The binder, a nanobody, covers the exposed faces of two helices and the edge of a neighboring strand on its target, an addiction module toxin of the RelE/StbE family from Bacillaceae. This surface mixes nonpolar patches with charged side chains. All structures and binding outcomes here are computed predictions, with no measured affinities behind them.

Target: MVELRWSLLAAEDLENICLYIEKDSGRYARIIAQEIVGMVDSIPAFPYSGRMVPKYNSEFIREKIIKSYRVIYRIHEEYIEVVRILHQSKQLKDNLEE

Starting binder: QVQLVESGGGLVQTGGSLRLSCAASGRLFYLYAFGWFRQAPGKEREFVSSILALNGRTFYANSVKGRFTISRDNAKNTVYLQMNSLKAEDTAVYYCAASRGLGSRLIRPEDYAYWGQGTQVTVSS

A model of the two together, with the target as the first chain:
Amino acid sequence: MVELRWSLLAAEDLENICLYIEKDSGRYARIIAQEIVGMVDSIPAFPYSGRMVPKYNSEFIREKIIKSYRVIYRIHEEYIEVVRILHQSKQLKDNLEE
Amino acid sequence: QVQLVESGGGLVQTGGSLRLSCAASGRLFYLYAFGWFRQAPGKEREFVSSILALNGRTFYANSVKGRFTISRDNAKNTVYLQMNSLKAEDTAVYYCAASRGLGSRLIRPEDYAYWGQGTQVTVSS
């Protein structure tokens, strides 16, 4: 079974998303967090089901979308790493972490 | 940052029950995983139980399975440890710990960044 890891940046992205939403609704912030983490937990079953991110030109850097959020992950030989969680309107910059 | 305060410790007879509470302060309680550890005099701190963020999965040391139950109340920002069928060997200082870690069992002390000051549990015959 392929291990799932969260980068520090991805964990911080999730925290910031929750802090932003909590300005309006703490209940909705928790629901969104649960949905994002639930989708992320499903990635190891079908790692290549996410779309390639064209900017990085690598079949090992994939994305999946849930609600308005892009979850960007990298496939390694023995683990999968969640790298970023971005709102769909944001562009990914050259600041991916390994 | 989160601050943790344990309560509910005390003296109890063998076979009795006790419920520990861990009040967490700070934001985003639901994104934290929590663990209970204990330390008897002259021994190393040992894992008792953990509960993961969001999905609520729980893990238990073999020595407490079936007797202890960890739970969390997101509305009250509180973690609980229900201890039943207590034995003398359960006597220890019990510590609550918190981690931002996602997707692991969180059974080692090194997995936790935040610790309470502890509450004494004494089981007498």
């Amino acid at each position: 079974m392929v291990e799932l890891r969260w980068s520090l940046l991805a964990a911080e992205d999730l925290e910031n998303i929750c802090l932003y939403i909590e300005k309006d609704s703490g209940r909705y912030a928790r629901i969104i967090a649960q949905e994002i983490v639930g989708m992320v937990d499903s990635i190891p079953a079908f790692p290549y089901s996410g779309r390639m991110v064209p900017k990085y030109n690598s079949e090992f850097i994939r994305e999946k979308i849930i609600k308005s959020y892009r979850v960007i992950y990298r496939i390694h030989e023995e683990y999968i790493e969640v790298v970023r969680i971005l709102h769909q309107s944001k562009q990914l910059k050259d600041n991916l972490e390994e | 940052q989160v601050q943790l305060v344990e309560s509910g410790g005390g003296l109890v007879q063998t076979g009795g029950s006790l419920r520990l509470s861990c009040a967490a302060s700070g934001r985003l309680f639901y994104l934290y995983a929590f663990g209970w550890f204990r330390q008897a005099p002259g021994k190393e701190r040992e894992f008792v139980s953990s509960i993961l963020a969001l999905n609520g999965r729980t893990f238990y040391a073999n020595s407490v399975k079936g007797r202890f139950t960890i739970s969390r109340d997101n509305a009250k920002n509180t973690v609980y440890l229900q201890m039943n069928s207590l034995k003398a060997e359960d006597t220890a200082v019990y510590y609550c710990a918190a981690s931002r870690g996602l997707g692991s069992r969180l059974i080692r002390p090194e997995d936790y960044a935040y610790w309470g000051q502890g509450t004494q549990v004494t089981v007498s015959s």

Residues are numbered sequentially along each chain, without an antibody numbering scheme. Each trial modifies the running best, initially the starting binder.

## Trial 1: Leu28Tyr and Tyr30His

In the binder's CDR1 loop, Leu28 rests on the target's helical Glu15, Cys18 and Leu19. Tyr30 lies against target Cys18 and Arg30 and hydrogen-bonds to Glu22. With Leu28Tyr and Tyr30His, predicted binding is greatly weakened relative to the running best. No reliable bound arrangement emerges. Tyrosine may crowd the helix, or histidine may fall short of Glu22.

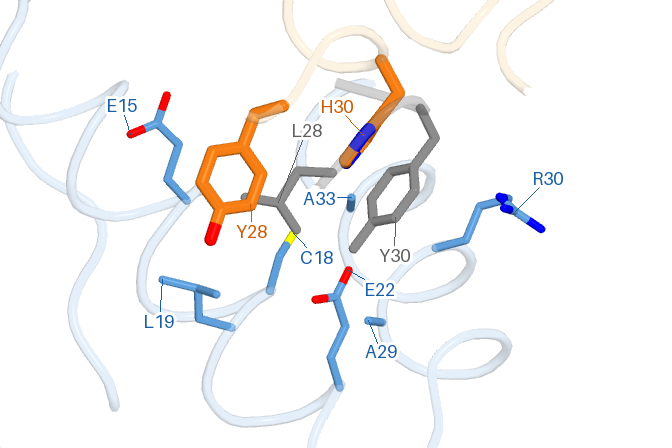
Leu28Tyr and Tyr30His near target Cys18, Leu19 and Glu22, with old side chains gray, new ones orange and target residues blue. Here and below, any dashes link polar atoms that lie close in one sampled model; the text goes by what most predictions agree on, which may be fewer bonds.

## Trial 2: Leu28Phe and Tyr30His

Phenylalanine now replaces the leucine lying on target Glu15, Cys18 and Leu19, while histidine again replaces the partner of Glu22. All told, this variant is predicted to bind far more weakly. Its placement is again uncertain. Omitting the hydroxyl at position 28 brings no rescue, leaving both aromatic bulk and the shared histidine as possible causes.

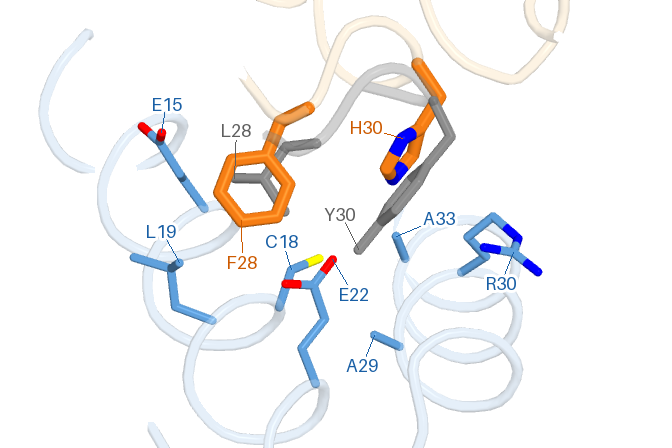
Leu28Phe and Tyr30His beside target Glu15, Cys18, Leu19 and Glu22.

## Trial 3: Gly103Asp and Ser104Thr

Neither Gly103 nor Ser104, in CDR3, makes lasting contact with the target. When Gly103Asp and Ser104Thr are introduced, predicted binding improves, and this variant becomes the running best.

Asp103 lies against target Arg5 and hydrogen-bonds to the backbone of Trp6. Thr104 touches Glu3 and Leu4 and bonds to the Leu4 backbone, partly through its own main chain. In CDR2, Arg57 gains a salt bridge to target Asp41. A strand edge offers unpaired hydrogen-bonding groups, and satisfying them probably anchors the loop, though the substitutions' separate shares are unknown.

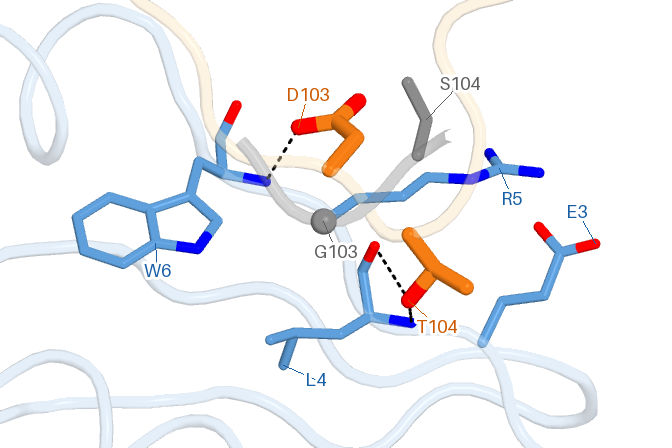
Gly103Asp and Ser104Thr beside target Glu3, Leu4, Arg5 and Trp6.

## Trial 4: Arg27Asn and Leu31Val

CDR1's Arg27 lies over target Leu19 and forms a salt bridge with Glu22, while Leu31 sits against Leu14, Glu15 and Cys18. When Arg27Asn and Leu31Val are modeled, the complex is strongly destabilized. No dependable pose results. Both side chains shorten and one loses its charge, which plausibly loosens the loop's hold on the helix.

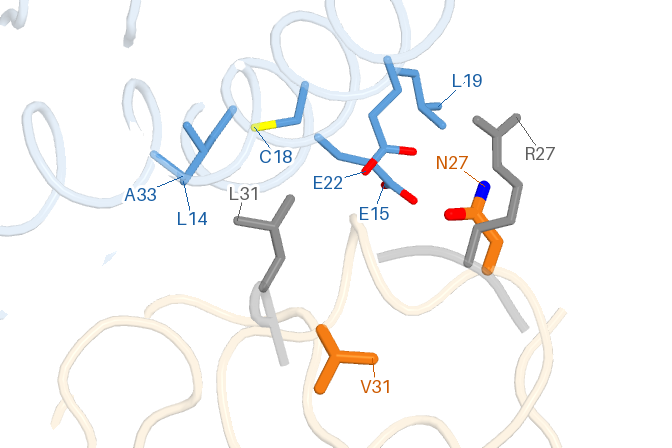
Arg27Asn and Leu31Val, laid onto the earlier design's pose, near target Leu14, Cys18, Leu19 and Glu22.

## Trial 5: Asp103Asn, Thr104Arg and Ile107Thr

The binder's Asp103 and Thr104 hold the target strand from Glu3 to Trp6, whereas Ile107 has no regular partner. Together, Asp103Asn, Thr104Arg and Ile107Thr are predicted to hurt binding. Asn103 keeps the bond to the Trp6 backbone but leaves Arg5, and neither Arg104 nor Thr107 settles on the target. Losing the Leu4 hydrogen bonds is a likely cost.

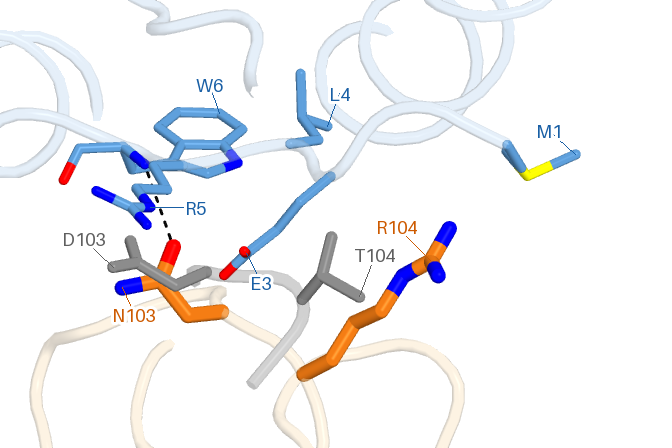
Asp103Asn and Thr104Arg beside the target strand from Glu3 to Trp6.

## Trial 6: Leu54Tyr and Asp103Tyr

Leu54 of CDR2 covers target Ala33, Gln34 and Val37 on the second helix, and Asp103 meets Arg5 and Trp6. The binder bearing Leu54Tyr and Asp103Tyr is expected to engage the target far less tightly than the running best does.

Tyr54 retains only Val37. Tyr103 touches Leu4 and Arg5 but makes no bond to Trp6. The binder also loses Thr104's bonds to Leu4 and Arg57's bridge to Asp41, suggesting that the rings displace their loops.

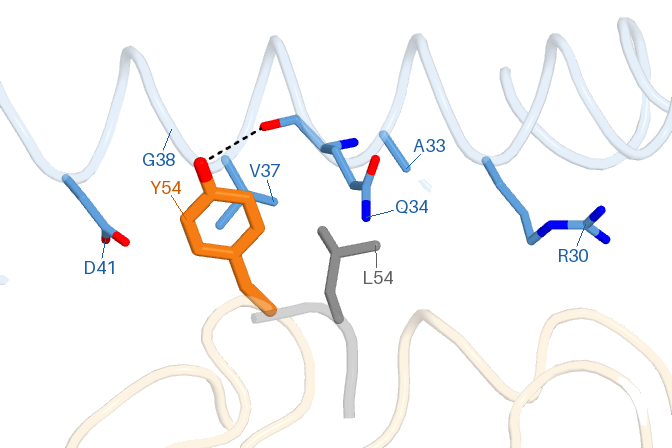
Leu54Tyr near target Ala33, Gln34 and Val37.

## Trial 7: Arg100Asn, Leu102Thr and Arg105Asn

In the running best's CDR3, Arg100 pairs with target Glu15, Leu102 contacts Trp6 and Val37, and Arg105 pairs with Glu3. Under these substitutions, predicted binding is sharply weakened. The model cannot place the binder with confidence. Short polar residues probably replace neither the arginines' attraction to the glutamates nor leucine's nonpolar cover.

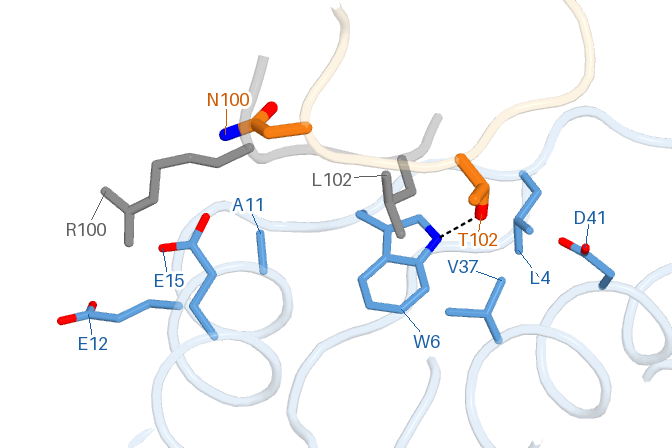
Arg100Asn and Leu102Thr near target Trp6, Glu15 and Val37.

## Trial 8: Tyr30Glu and Leu102Val

The binder's Tyr30 now spans both helices, touching target Cys18, Glu22, Ala29, Arg30 and Ala33. Leu102 lies on Trp6 and Val37. Overall, the Tyr30Glu and Leu102Val variant is computed to bind much more weakly. Its new contacts cannot be assigned reliably. Glutamate would bring negative charge near Glu22, and valine may be too short for its patch.

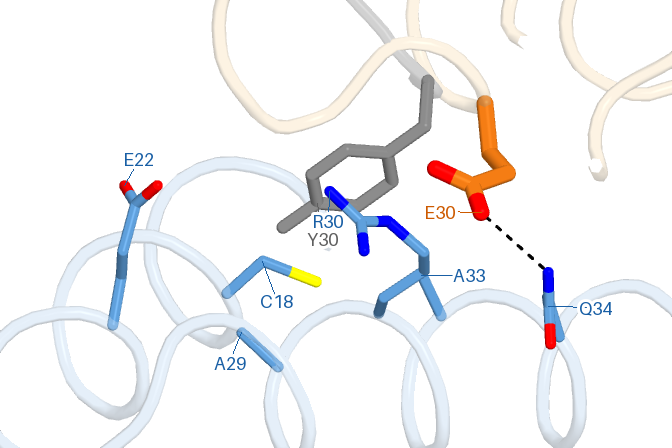
Tyr30Glu near target Cys18, Glu22, Arg30 and Ala33.

## Trial 9: Tyr30Gln and Gly101Ile

Binder Tyr30 bridges the helices and bonds to target Glu22, while Gly101 in CDR3 only grazes Ala11. When Tyr30Gln and Gly101Ile enter the running best, predicted binding falls steeply. No convincing complex forms. Glutamine can hydrogen-bond but lacks the ring's broad surface, and isoleucine may not fit where glycine sits.

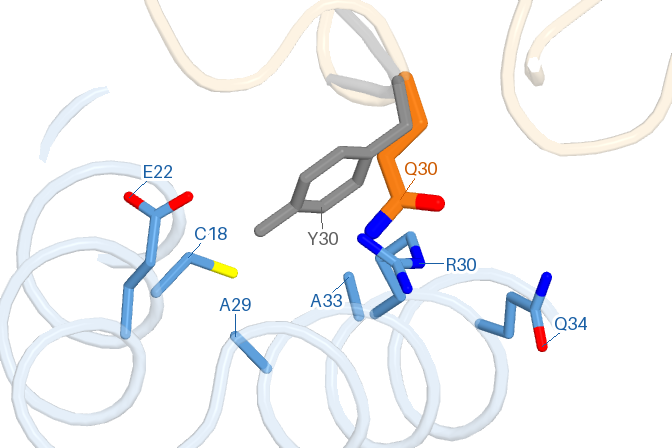
Tyr30Gln near target Cys18, Glu22, Ala29 and Arg30.

## Trial 10: Arg27Ile and Asn55Arg

Binder Arg27 engages target Leu19 and Glu22, and CDR2's Asn55 just brushes Asp41. Modeling Arg27Ile with Asn55Arg destabilizes the complex.

Arg55 touches Val37 and bridges to Asp41, and Arg100 gains contact with Ala11. However, Ile27 disengages, Leu28 leaves Glu15, and Thr104 loses its main-chain bond to Leu4. Arg57 also gives up Asp41, so the new salt bridge seems merely to replace an old one while the Glu22 bridge disappears.

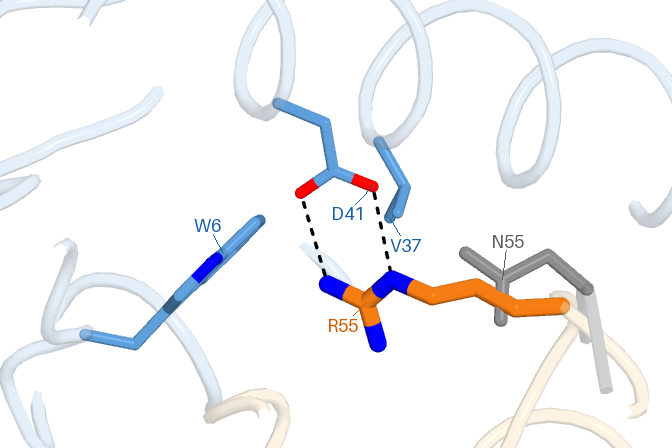
Asn55Arg near target Trp6, Val37 and Asp41.

## Trial 11: Asn55Tyr and Arg100Asn

The binder's Asn55 lies at the fringe of target Asp41, and Arg100 forms a salt bridge with Glu15. This pair of substitutions is predicted to hurt binding badly.

Tyr55 reaches Val37 and Gly38 and bonds to the Gln34 backbone, but Asn100 scarcely meets Glu15. Arg57's salt bridge, Thr104's main-chain bond and Arg105's packing against Glu3 all go. The tyrosine's local gains apparently cannot offset these scattered losses.

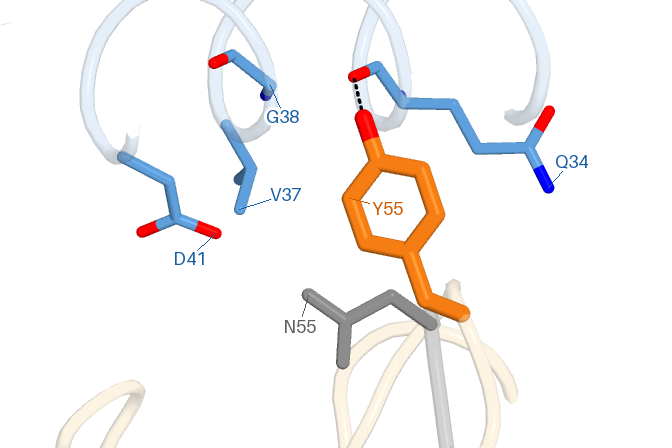
Asn55Tyr near target Gln34, Val37, Gly38 and Asp41.

## Trial 12: Arg57His and Arg105Asn

These binder arginines form salt bridges, Arg57 with target Asp41 and Arg105 with Glu3. With Arg57His and Arg105Asn, the binder is expected to hold the target less tightly than the running best does. Neither replacement keeps a steady contact, and Thr104's bonds to Leu4 vanish. The arginines' reach and charge may help hold CDR3 against the strand.

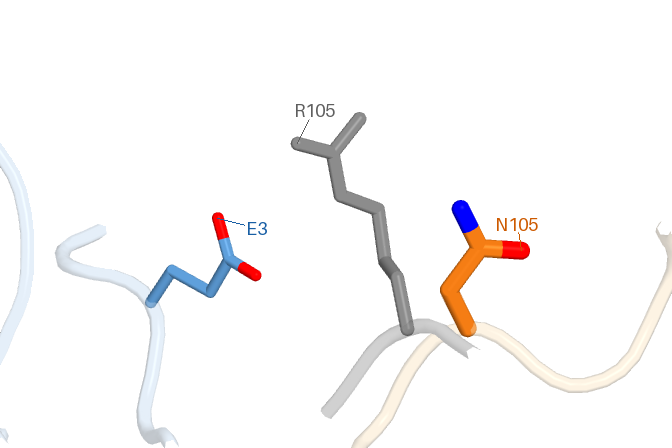
Arg105Asn near target Glu3.

## Trial 13: Arg27Trp, Leu54Pro and Thr104Tyr

Binder Arg27 meets target Leu19 and Glu22, Leu54 covers Ala33, Gln34 and Val37, and Thr104 bonds to Leu4. With all three replaced, predicted binding is severely weakened.

Trp27 keeps Leu19 without the salt bridge, Pro54 loses Ala33, and Tyr104 comes away from the strand, as does Arg105. Like arginine before it, tyrosine may be too large for position 104, although every loop suffers here.

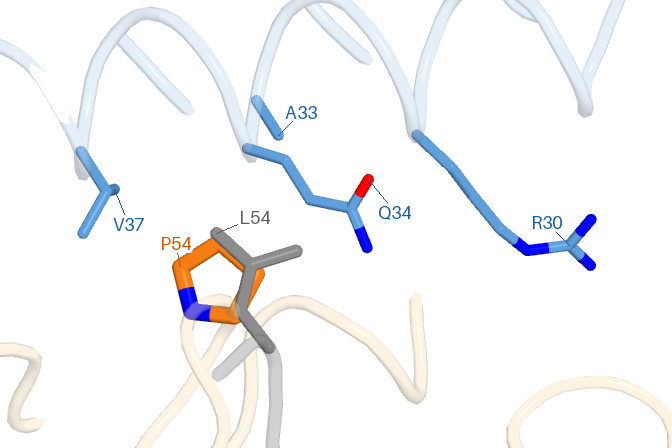
Leu54Pro near target Ala33, Gln34 and Val37.

## Trial 14: Tyr30Met, Leu102Phe and Arg105Gln

Binder Tyr30 spans the helices, Leu102 rests on target Trp6 and Val37, and Arg105 pairs with Glu3. Taken as a whole, this variant is predicted to bind far more weakly. The binder finds no well-defined position. Methionine lacks the hydroxyl for Glu22 and glutamine the charge for Glu3, while phenylalanine's part cannot be separated.

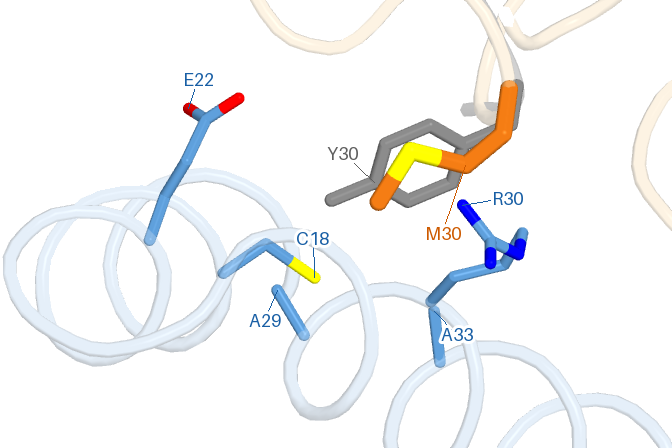
Tyr30Met near target Cys18, Glu22, Arg30 and Ala33.

## Trial 15: Leu52Arg, Leu54Ile and Leu102Phe

CDR2's Leu52 has no stable partner, Leu54 covers target Ala33, Gln34 and Val37, and Leu102 touches Trp6 and Val37. When these substitutions are introduced, predicted binding improves, giving a new running best.

Arg52 forms a salt bridge with Asp41 while Arg57 keeps its own. Ile54 relinquishes Val37 but stays on Ala33 and Gln34, adding a backbone hydrogen bond to the latter. Phe102 keeps leucine's partners. The added polar contacts and larger nonpolar face could each contribute. Phenylalanine is evidently tolerated here, which points toward the other substitutions in trial 14.

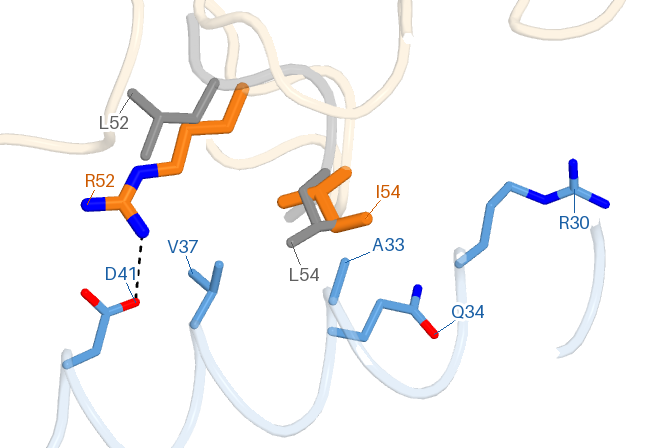
Leu52Arg and Leu54Ile near target Ala33, Gln34, Val37 and Asp41.

## Trial 16: Thr104Ser and Ala113Asp

Binder Thr104 touches target Glu3 and bonds to Leu4, while Ala113, late in CDR3, has no persistent contact. When Thr104Ser and Ala113Asp are modeled, the complex is stabilized, and both are kept.

Ser104 preserves the Leu4 interactions without touching Glu3, and Asp113 stays off the target. These contacts do not explain the gain. Serine was unengaged here in the starting binder, so its bonding probably depends on its surroundings, perhaps Asp103.

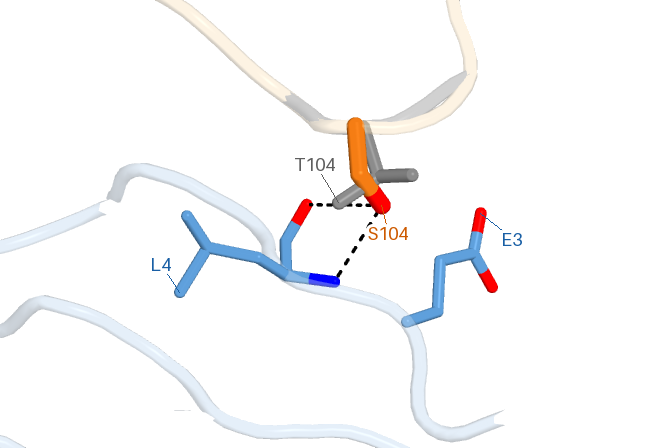
Thr104Ser beside target Glu3 and Leu4.

## What the target favors

The design from trial 16 is the overall best, with a confidently modeled interface and far stronger predicted binding than the start. It carries Leu52Arg, Leu54Ile, Leu102Phe, Gly103Asp and Ala113Asp, with position 104 back at serine.

Final binder: QVQLVESGGGLVQTGGSLRLSCAASGRLFYLYAFGWFRQAPGKEREFVSSIRAINGRTFYANSVKGRFTISRDNAKNTVYLQMNSLKAEDTAVYYCAASRGFDSRLIRPEDYDYWGQGTQVTVSS

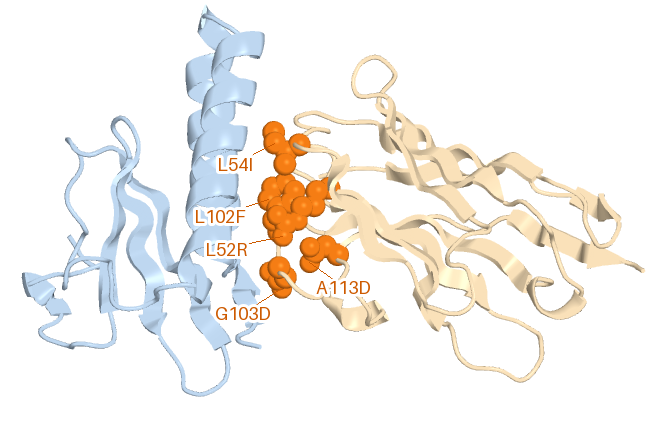
The final complex, with the target pale blue, the binder pale orange and side chains that differ from the start as orange spheres.

Because every trial combines substitutions, preferences at single positions are inferences. On the helices, the predictions favor binder leucines at 28 and 31 around target Glu15, Tyr30 spanning both helices and bonding to Glu22, and a branched aliphatic residue at 54 over Ala33 and Gln34. Leucine or phenylalanine at 102 covers target Trp6 and Val37. Along the strand, they favor Asp103 followed by serine or threonine, hydrogen-bonded to the backbone of Trp6 and Leu4.

The target's acidic residues suit binder arginines: Arg27 for Glu22, Arg52 and Arg57 for Asp41, Arg100 for Glu15 and, in the final design, Glu12, and Arg105 alongside Glu3. The predictions argue against replacing these arginines or Tyr30, shrinking the side chains at 31 and 102, or placing aromatic rings at 28, 54 and 103 or bulky residues at 104.